Target: protein-export chaperone SecB from Bacteroidota

Target sequence: MGQDIKKAAFSLNGYRFNKVSLDLAGLKQDSVFDLDFKPSGLFHHNTGVFRLTFLFSAKIANVEVISVNCQAEFMFESARTLEDIPDYFYANSIAILFPYVRAFVSTVSLQANIPPIIIPTLNLSPLKDYLKANTIISNGK

Starting minibinder sequence: GEEEEEEMERLSDEYEATMEKIAMALVRIKSLGTEEASEVYSKRQNLFFDFSIRFNQASESGDIDGMRAVLAEAVASKDEIYAFLESQ

A model of the two together, with the target as the first chain:
């Protein structure tokens, strides 16, 4: 007995990386990265567009080695208030976007001629809660 | 149990690796700029979107068979994408 997959009520319009920084001066072979992931959202109720900003950073001893600002736009067919956004969106939007973030970080690391920065499999539970808590509504600007 | 947790973790790791490869390849397809590439991009992006939703749902419900099925589909899609790129 299989579970029916719910049809998505939203689509991905696009994404881009607005900012990337890389500072390798302190990087050593045995460096240990502290990774940070900060998703946030801005919902435009007039158009049904959800703008997700995903901030990724990796630090060594509190010095930022790499940071990435990725911004994606999701379009809802019917949602117009924060209460209209289905709860499953918050985890799924991150799940859809993160492979692109991971690919970008890998590409930057490769071109900088450093070992890849290993990003572990994400635990979506706390990240979806963080995104939801950091989502605000905009009145059309 | 522990065996199920380990299997789910293994599937998630393989799935994430597969999706990263697809994401990178989709960027390559988009950059080709041809009408054929645009059609392939749209088809594969829709599948990528669908895999993401289905895998997350299976993972949240502990549905290991569902996770395996989505992973197999993602791997097949990756192979088809790579074949398209090689033909270019």
């Amino acid at each position: 007995m299989g579970q029916d997959i719910k049809k998505a009520a939203f689509s991905l319009n696009g994404y881009r990386f607005n900012k990337v920084s890389l500072d390798l001066a302190g990087l050593k072979q045995d460096s240990v990265f502290d990774l940070d992931f900060k998703p946030s959202g801005l919902f435009h109720h007039n158009t049904g567009v959800f703008r997700l900003t995903f901030l990724f950073s990796a630090k060594i001893a509190n010095v930022e080695v790499i940071s990435v600002n990725c911004q994606a736009e999701f379009m809802f067919e019917s949602a117009r208030t924060l209460e209209d956004i289905p709860d499953y969106f918050y985890a799924n939007s991150i799940a859809i976007l993160f492979p692109y973030v991971r690919a970008f970080v890998s590409t930057v690391s490769l071109q900088a001629n450093i070992p890849p920065i290993i990003i572990p499999t994400l635990n979506l539970s706390p990240l979806k809660d963080y995104l939801k808590a950091n989502t605000i509504i905009s009145n059309g600007k | 149990g522990e065996e199920e947790e380990e299997e789910m973790e293994r599937l998630s790791d393989e799935y994430e690796a597969t999706m990263e490869k697809i994401a990178m390849a989709l960027v390559r397809i988009k950059s080709l700029g041809t009408e054929e590439a645009s059609e392939v991009y749209s088809k594969r992006q829709n599948l990528f979107f669908d895999f993401s939703i289905r895998f997350n749902q299976a993972s949240e419900s502990g549905d290991i068979d569902g996770m395996r099925a989505v992973l197999a589909e993602a791997v097949a899609s990756k192979d088809e994408i790579y074949a398209f790129l090689e033909s270019q």

All structures and binding effects described here were predicted computationally, and none was measured in an experiment.

## Mutant 1: S52V

S52V, in binder helix 2, gave a predicted gain over the starting design. Serine had contacted target I96, while valine reached both I96 and A95. A small hydrophobic side chain probably suited this nonpolar patch of helix better than a hydroxyl did. The substitution was carried forward.

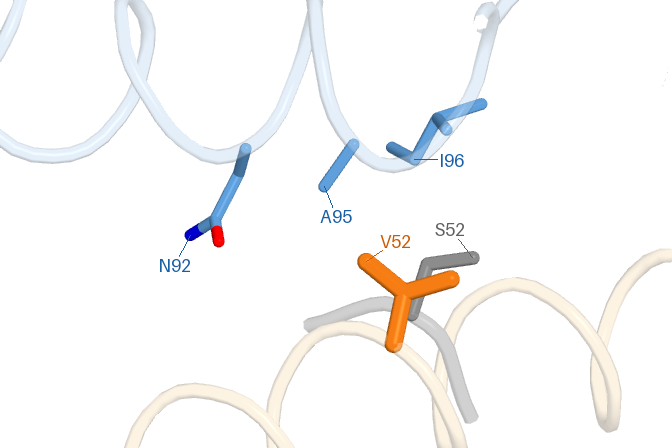
S52V beside target N92, A95 and I96, with the old side chain gray, the new one orange and target residues blue. In every panel, a dashed line is a polar contact in that particular model; the text goes by what most predictions agree on, which may be fewer bonds.

## Mutant 2: Q45K

Q45K, also in helix 2, was predicted to be strongly deleterious and was dropped. Glutamine had hydrogen-bonded to target Y100, whereas lysine bonded to the backbone of target L12. The new bond apparently could not replace the pairing of a neutral amide with the tyrosine.

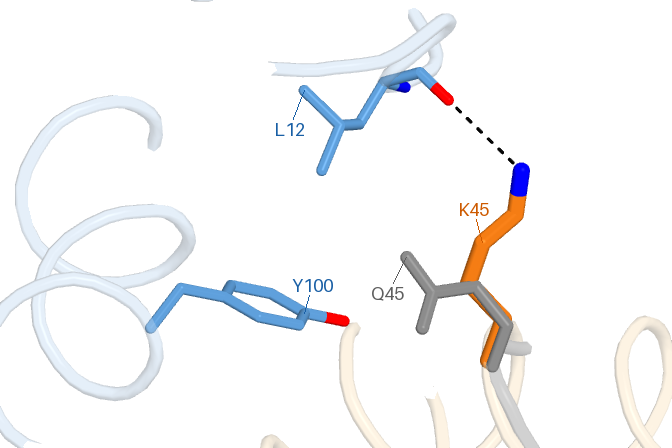
Q45K with target L12 and Y100.

## Mutant 3: K43E

The predicted effect of K43E in helix 2 was neutral. Neither side chain made lasting contact with SecB, which probably explains why reversing the charge mattered so little. The binder kept K43.

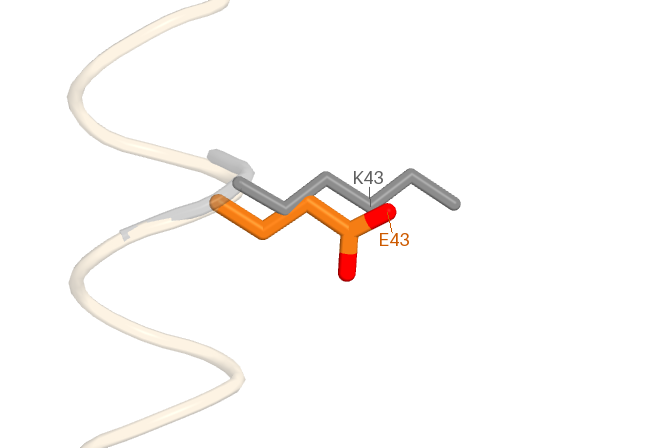
K43E, with no target residue near enough to show.

## Mutant 4: M24L and Q45K

Combining M24L in helix 1 with Q45K produced a large predicted loss, and the pair was discarded. Leucine lay against target A103 as methionine had, but lysine gave up the hydrogen bond to target Y100 and found no stable partner. Given mutant 2, Q45K was the likelier cause.

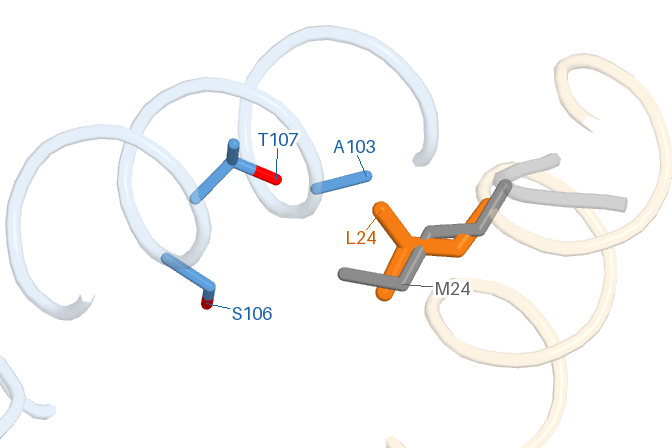
M24L with target A103, S106 and T107.

## Mutant 5: E16R, E20Q and I53V

With E16R and E20Q in helix 1 and I53V in helix 2, the modelled interface deteriorated sharply, and the binder could not be placed reliably. In the best design so far, binder E16 formed a salt bridge with target R102, binder E20 contacted target R102, A103 and S106, and binder I53 only grazed target N92. Removing two negative charges and adding a positive one near an arginine was plausibly unfavorable, although no substitution was isolated. None was kept.

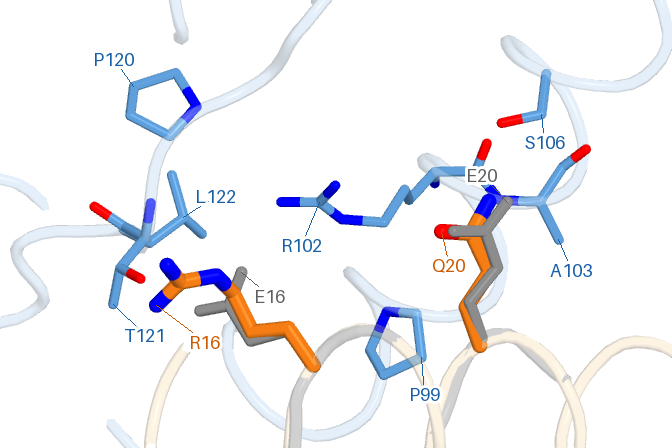
E16R and E20Q laid onto the earlier design's pose, near target R102, A103, S106 and T121.

## Mutant 6: F49Y

F49Y in helix 2 had a negative predicted effect and was not adopted. Both aromatic rings rested against target L12 and I96, so the contacts did not explain the cost of the added hydroxyl.

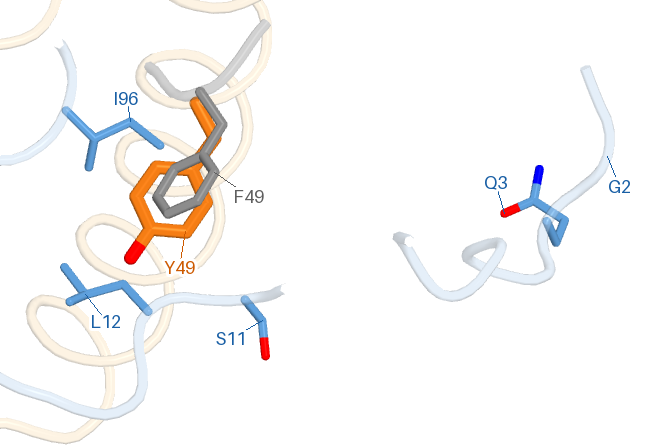
F49Y with target S11, L12 and I96.

## Mutant 7: D50Q and I53H

The helix 2 pair D50Q and I53H brought a large predicted loss and was set aside. Binder position 50 had no persistent partner before or after, while histidine turned a marginal contact with target N92 into a hydrogen bond. These contacts left the loss unexplained, and an extra bond was evidently no guarantee of improvement.

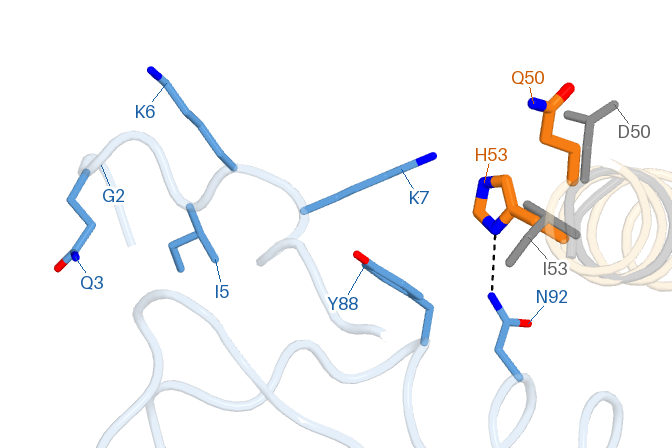
D50Q and I53H with target residues including K6, K7, Y88 and N92.

## Mutant 8: M24W, Q45S and N56W

Together, M24W, Q45S and N56W were predicted to be highly deleterious, leaving the binder's position uncertain. The original residues had supplied a contact with target A103 and hydrogen bonds to target Y100 and N92, respectively. Two tryptophans may have crowded the interface, and serine may have been too short to reach Y100, but the effects could not be separated. All three were dropped.

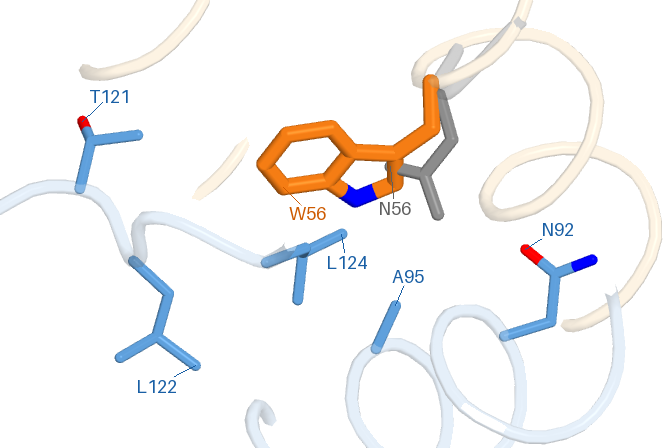
N56W superimposed on the earlier design's pose, near target N92, A95 and L124.

## Mutant 9: M24L, F49E and Y82L

M24L, F49E and Y82L, one in each helix, improved the modelled interface, making this the best design so far. Glutamate preserved the phenylalanine's contacts with target L12 and I96 and added a hydrogen bond to the L12 backbone. Its carboxylate can accept a bond from a strand's exposed NH while its methylenes cover nonpolar surface. Binder L24 still met target A103, and position 82 in helix 3 stayed out of steady contact. The new bond may have helped, but the gain could be assigned only to the trio.

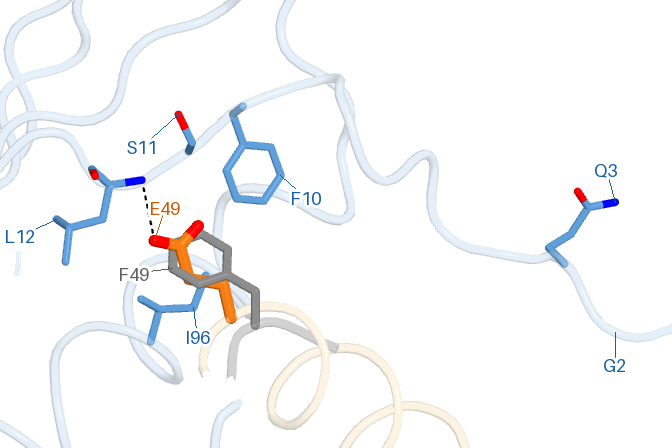
F49E with target F10, S11, L12 and I96.

## Mutant 10: V52L

V52L caused a large predicted loss, and no dependable binding arrangement emerged. Valine had fitted against target A95 and I96, where the longer leucine probably lacked room. The binder retained V52.

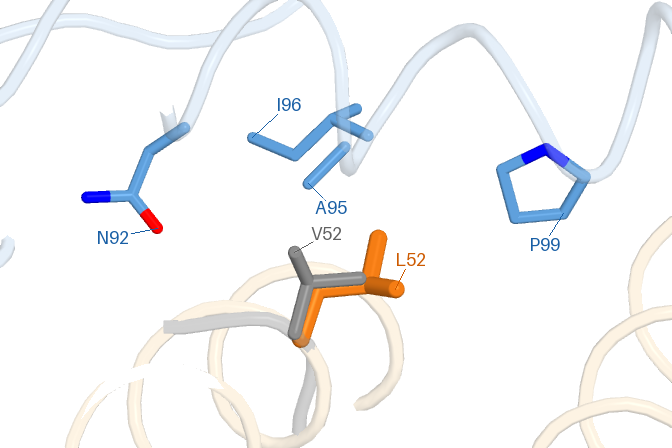
V52L laid onto the earlier design's pose, beside target N92, A95, I96 and P99.

## Mutant 11: D50K and V52D

The predicted effect of D50K with V52D was strongly negative, and the model could not settle on a placement. Binder D50 had lacked a steady partner, so the more probable cause was aspartate at 52, which would put a charge against nonpolar target A95 and I96. Neither substitution was kept.

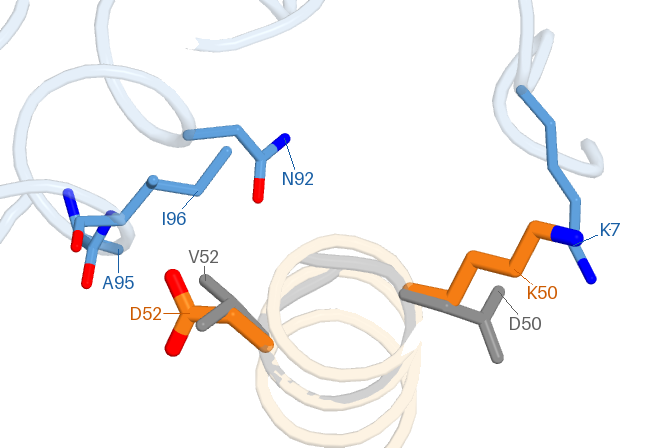
D50K and V52D overlaid on the earlier design's pose, with target K7, N92, A95 and I96.

## Mutant 12: Y15N and Q57S

Y15N in helix 1 and Q57S in helix 2 were jointly predicted to be beneficial, and both were carried forward. Binder position 15 had no stable contact in either form. Serine at 57 shed the glutamine's faint contacts with target Q3, D4 and I5, and binder I53 newly reached target I96. The shorter side chain may have let helix 2 settle differently, though neither substitution was tested alone.

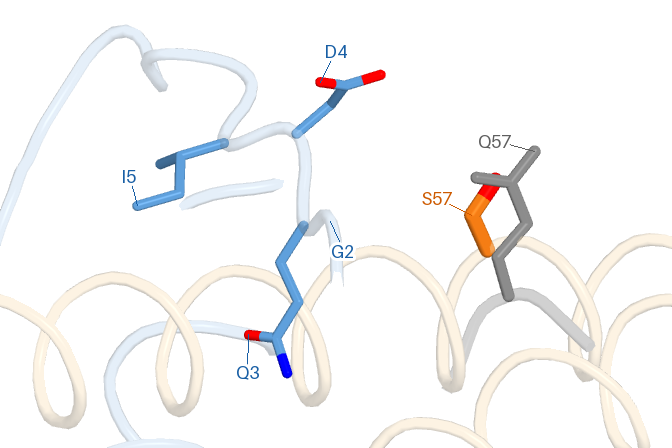
Q57S with target G2, Q3, D4 and I5.

## Mutant 13: A23I

The modelled interface deteriorated greatly with A23I in helix 1, so alanine stayed. Isoleucine kept the contacts with target P99 and Y100 and added A103, but binder V27 lost its contact with target Y100. This suggested a tight spot where extra bulk pushed the helix away.

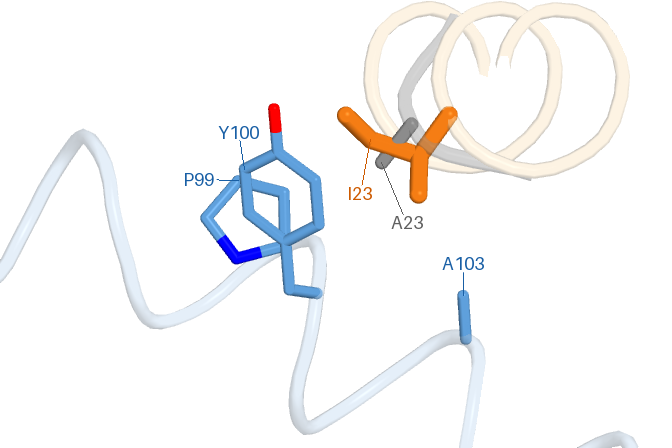
A23I with target P99, Y100 and A103.

## Mutant 14: F48W and V52L

F48W and V52L in helix 2 gave a large predicted loss, with no trustworthy placement of the binder, and were discarded. Binder F48 had covered target P99 and Y100, next to the valine on target A95 and I96. Because V52L alone had been similarly disruptive, this mutant revealed little about the tryptophan.

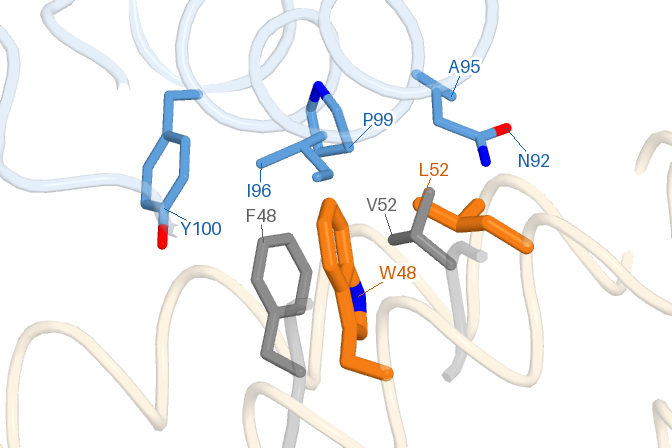
F48W and V52L with target A95, I96, P99 and Y100.

## Mutant 15: E20M and F48W

Pairing E20M with F48W was predicted to be severely deleterious. Methionine stayed against target R102 and A103 but lost the hydrogen bond to target S106, along with the negative charge. Tryptophan extended the ring's contacts from target P99 and Y100 to I96. Either the missing polar interaction or the larger ring could have been responsible, and neither substitution was retained.

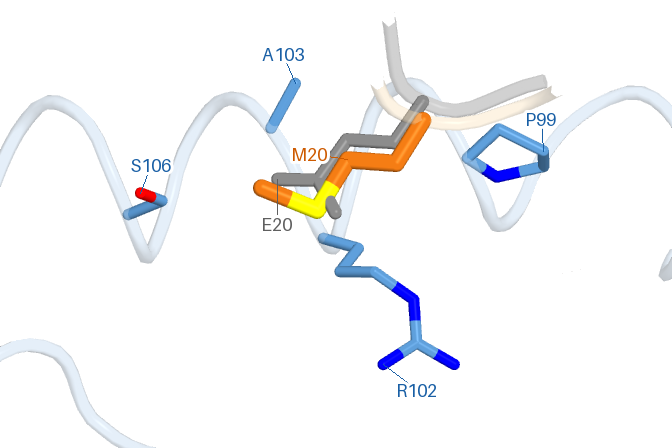
E20M with target P99, R102, A103 and S106.

## Mutant 16: D50H

D50H left predicted binding essentially unchanged and was not adopted. Aspartate had only brushed target K6, and histidine only brushed target A8, consistent with a peripheral position.

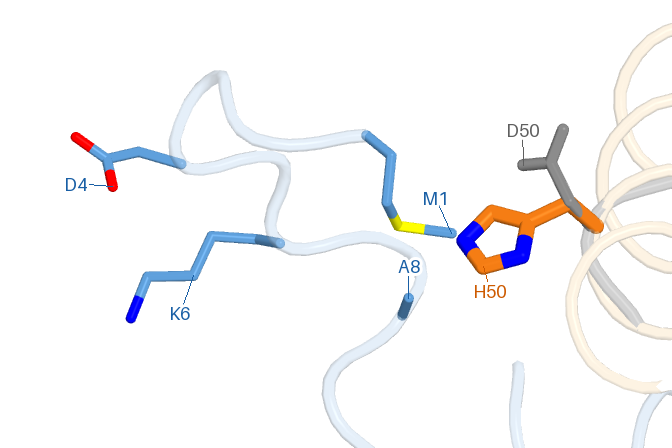
D50H with target M1, D4, K6 and A8.

## Mutant 17: D13N and E49I

D13N in helix 1 together with E49I was predicted to be neutral, and the best design so far stood. Asparagine maintained the hydrogen bond to target T121, so that bond seemed not to need a charge. Isoleucine contacted target I96 but lost L12, backbone bond included, and binder I53 came off target I96. Unless D13N compensated, the L12 bond was dispensable.

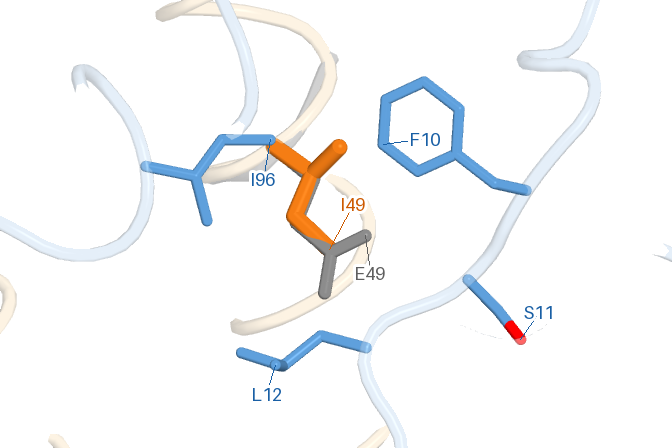
E49I with target F10, S11, L12 and I96.

## Mutant 18: E20Y

E20Y brought neither a predicted gain nor a loss, so glutamate remained. Tyrosine preserved the contacts with target R102 and A103, and both leaned on and hydrogen-bonded to target S106. Hydrogen bonding may therefore have mattered more here than negative charge. Elsewhere, binder L26 reached target Y100, and binder F48 gained contact with target I96 as binder I53 lost it.

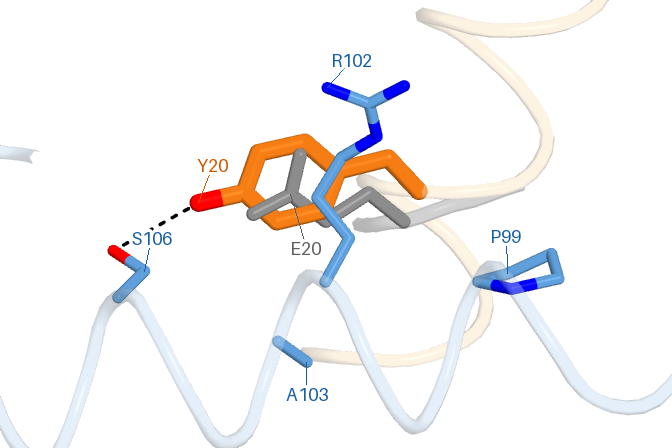
E20Y with target P99, R102, A103 and S106.

## Final design

The overall best was mutant 12, which carried Y15N, M24L, F49E, S52V, Q57S and Y82L. It showed a large predicted gain over the start, and its interface was modelled with confidence.

Final sequence: GEEEEEEMERLSDENEATMEKIALALVRIKSLGTEEASEVYSKRQNLFEDFVIRFNSASESGDIDGMRAVLAEAVASKDEILAFLESQ

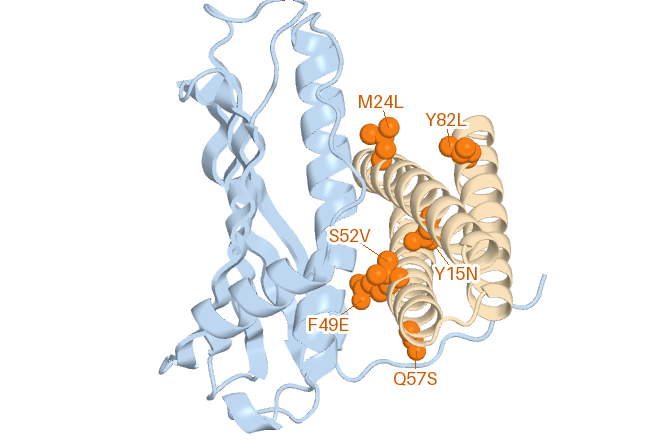
The final complex, with SecB pale blue, the binder pale orange and side chains that differ from the start as orange spheres.

## What the predictions favored

The predictions favored two binder helices fitted closely over target A95, I96, P99, Y100 and A103. The preferred binder core had a small alanine at 23, a compact valine at 52 and phenylalanine at 48, surrounded by hydrophobic M19, L24, V27 and I53.

Around that core, the favored designs paired binder Q45 with target Y100, binder N56 with target N92, and acidic binder E16 with target R102; of these, only Q45 was changed alone. Binder positions 13 and 20 tolerated replacements that preserved their hydrogen bonds to target T121 and S106. Binder position 49 accommodated glutamate or isoleucine, while tyrosine was disfavored.

The clearest things to avoid were extra bulk at binder positions 23 and 52 and lysine at 45. With less certainty, combined substitutions also argued against a charge at 52, tryptophan at 48, histidine at 53 and a positive charge facing target R102.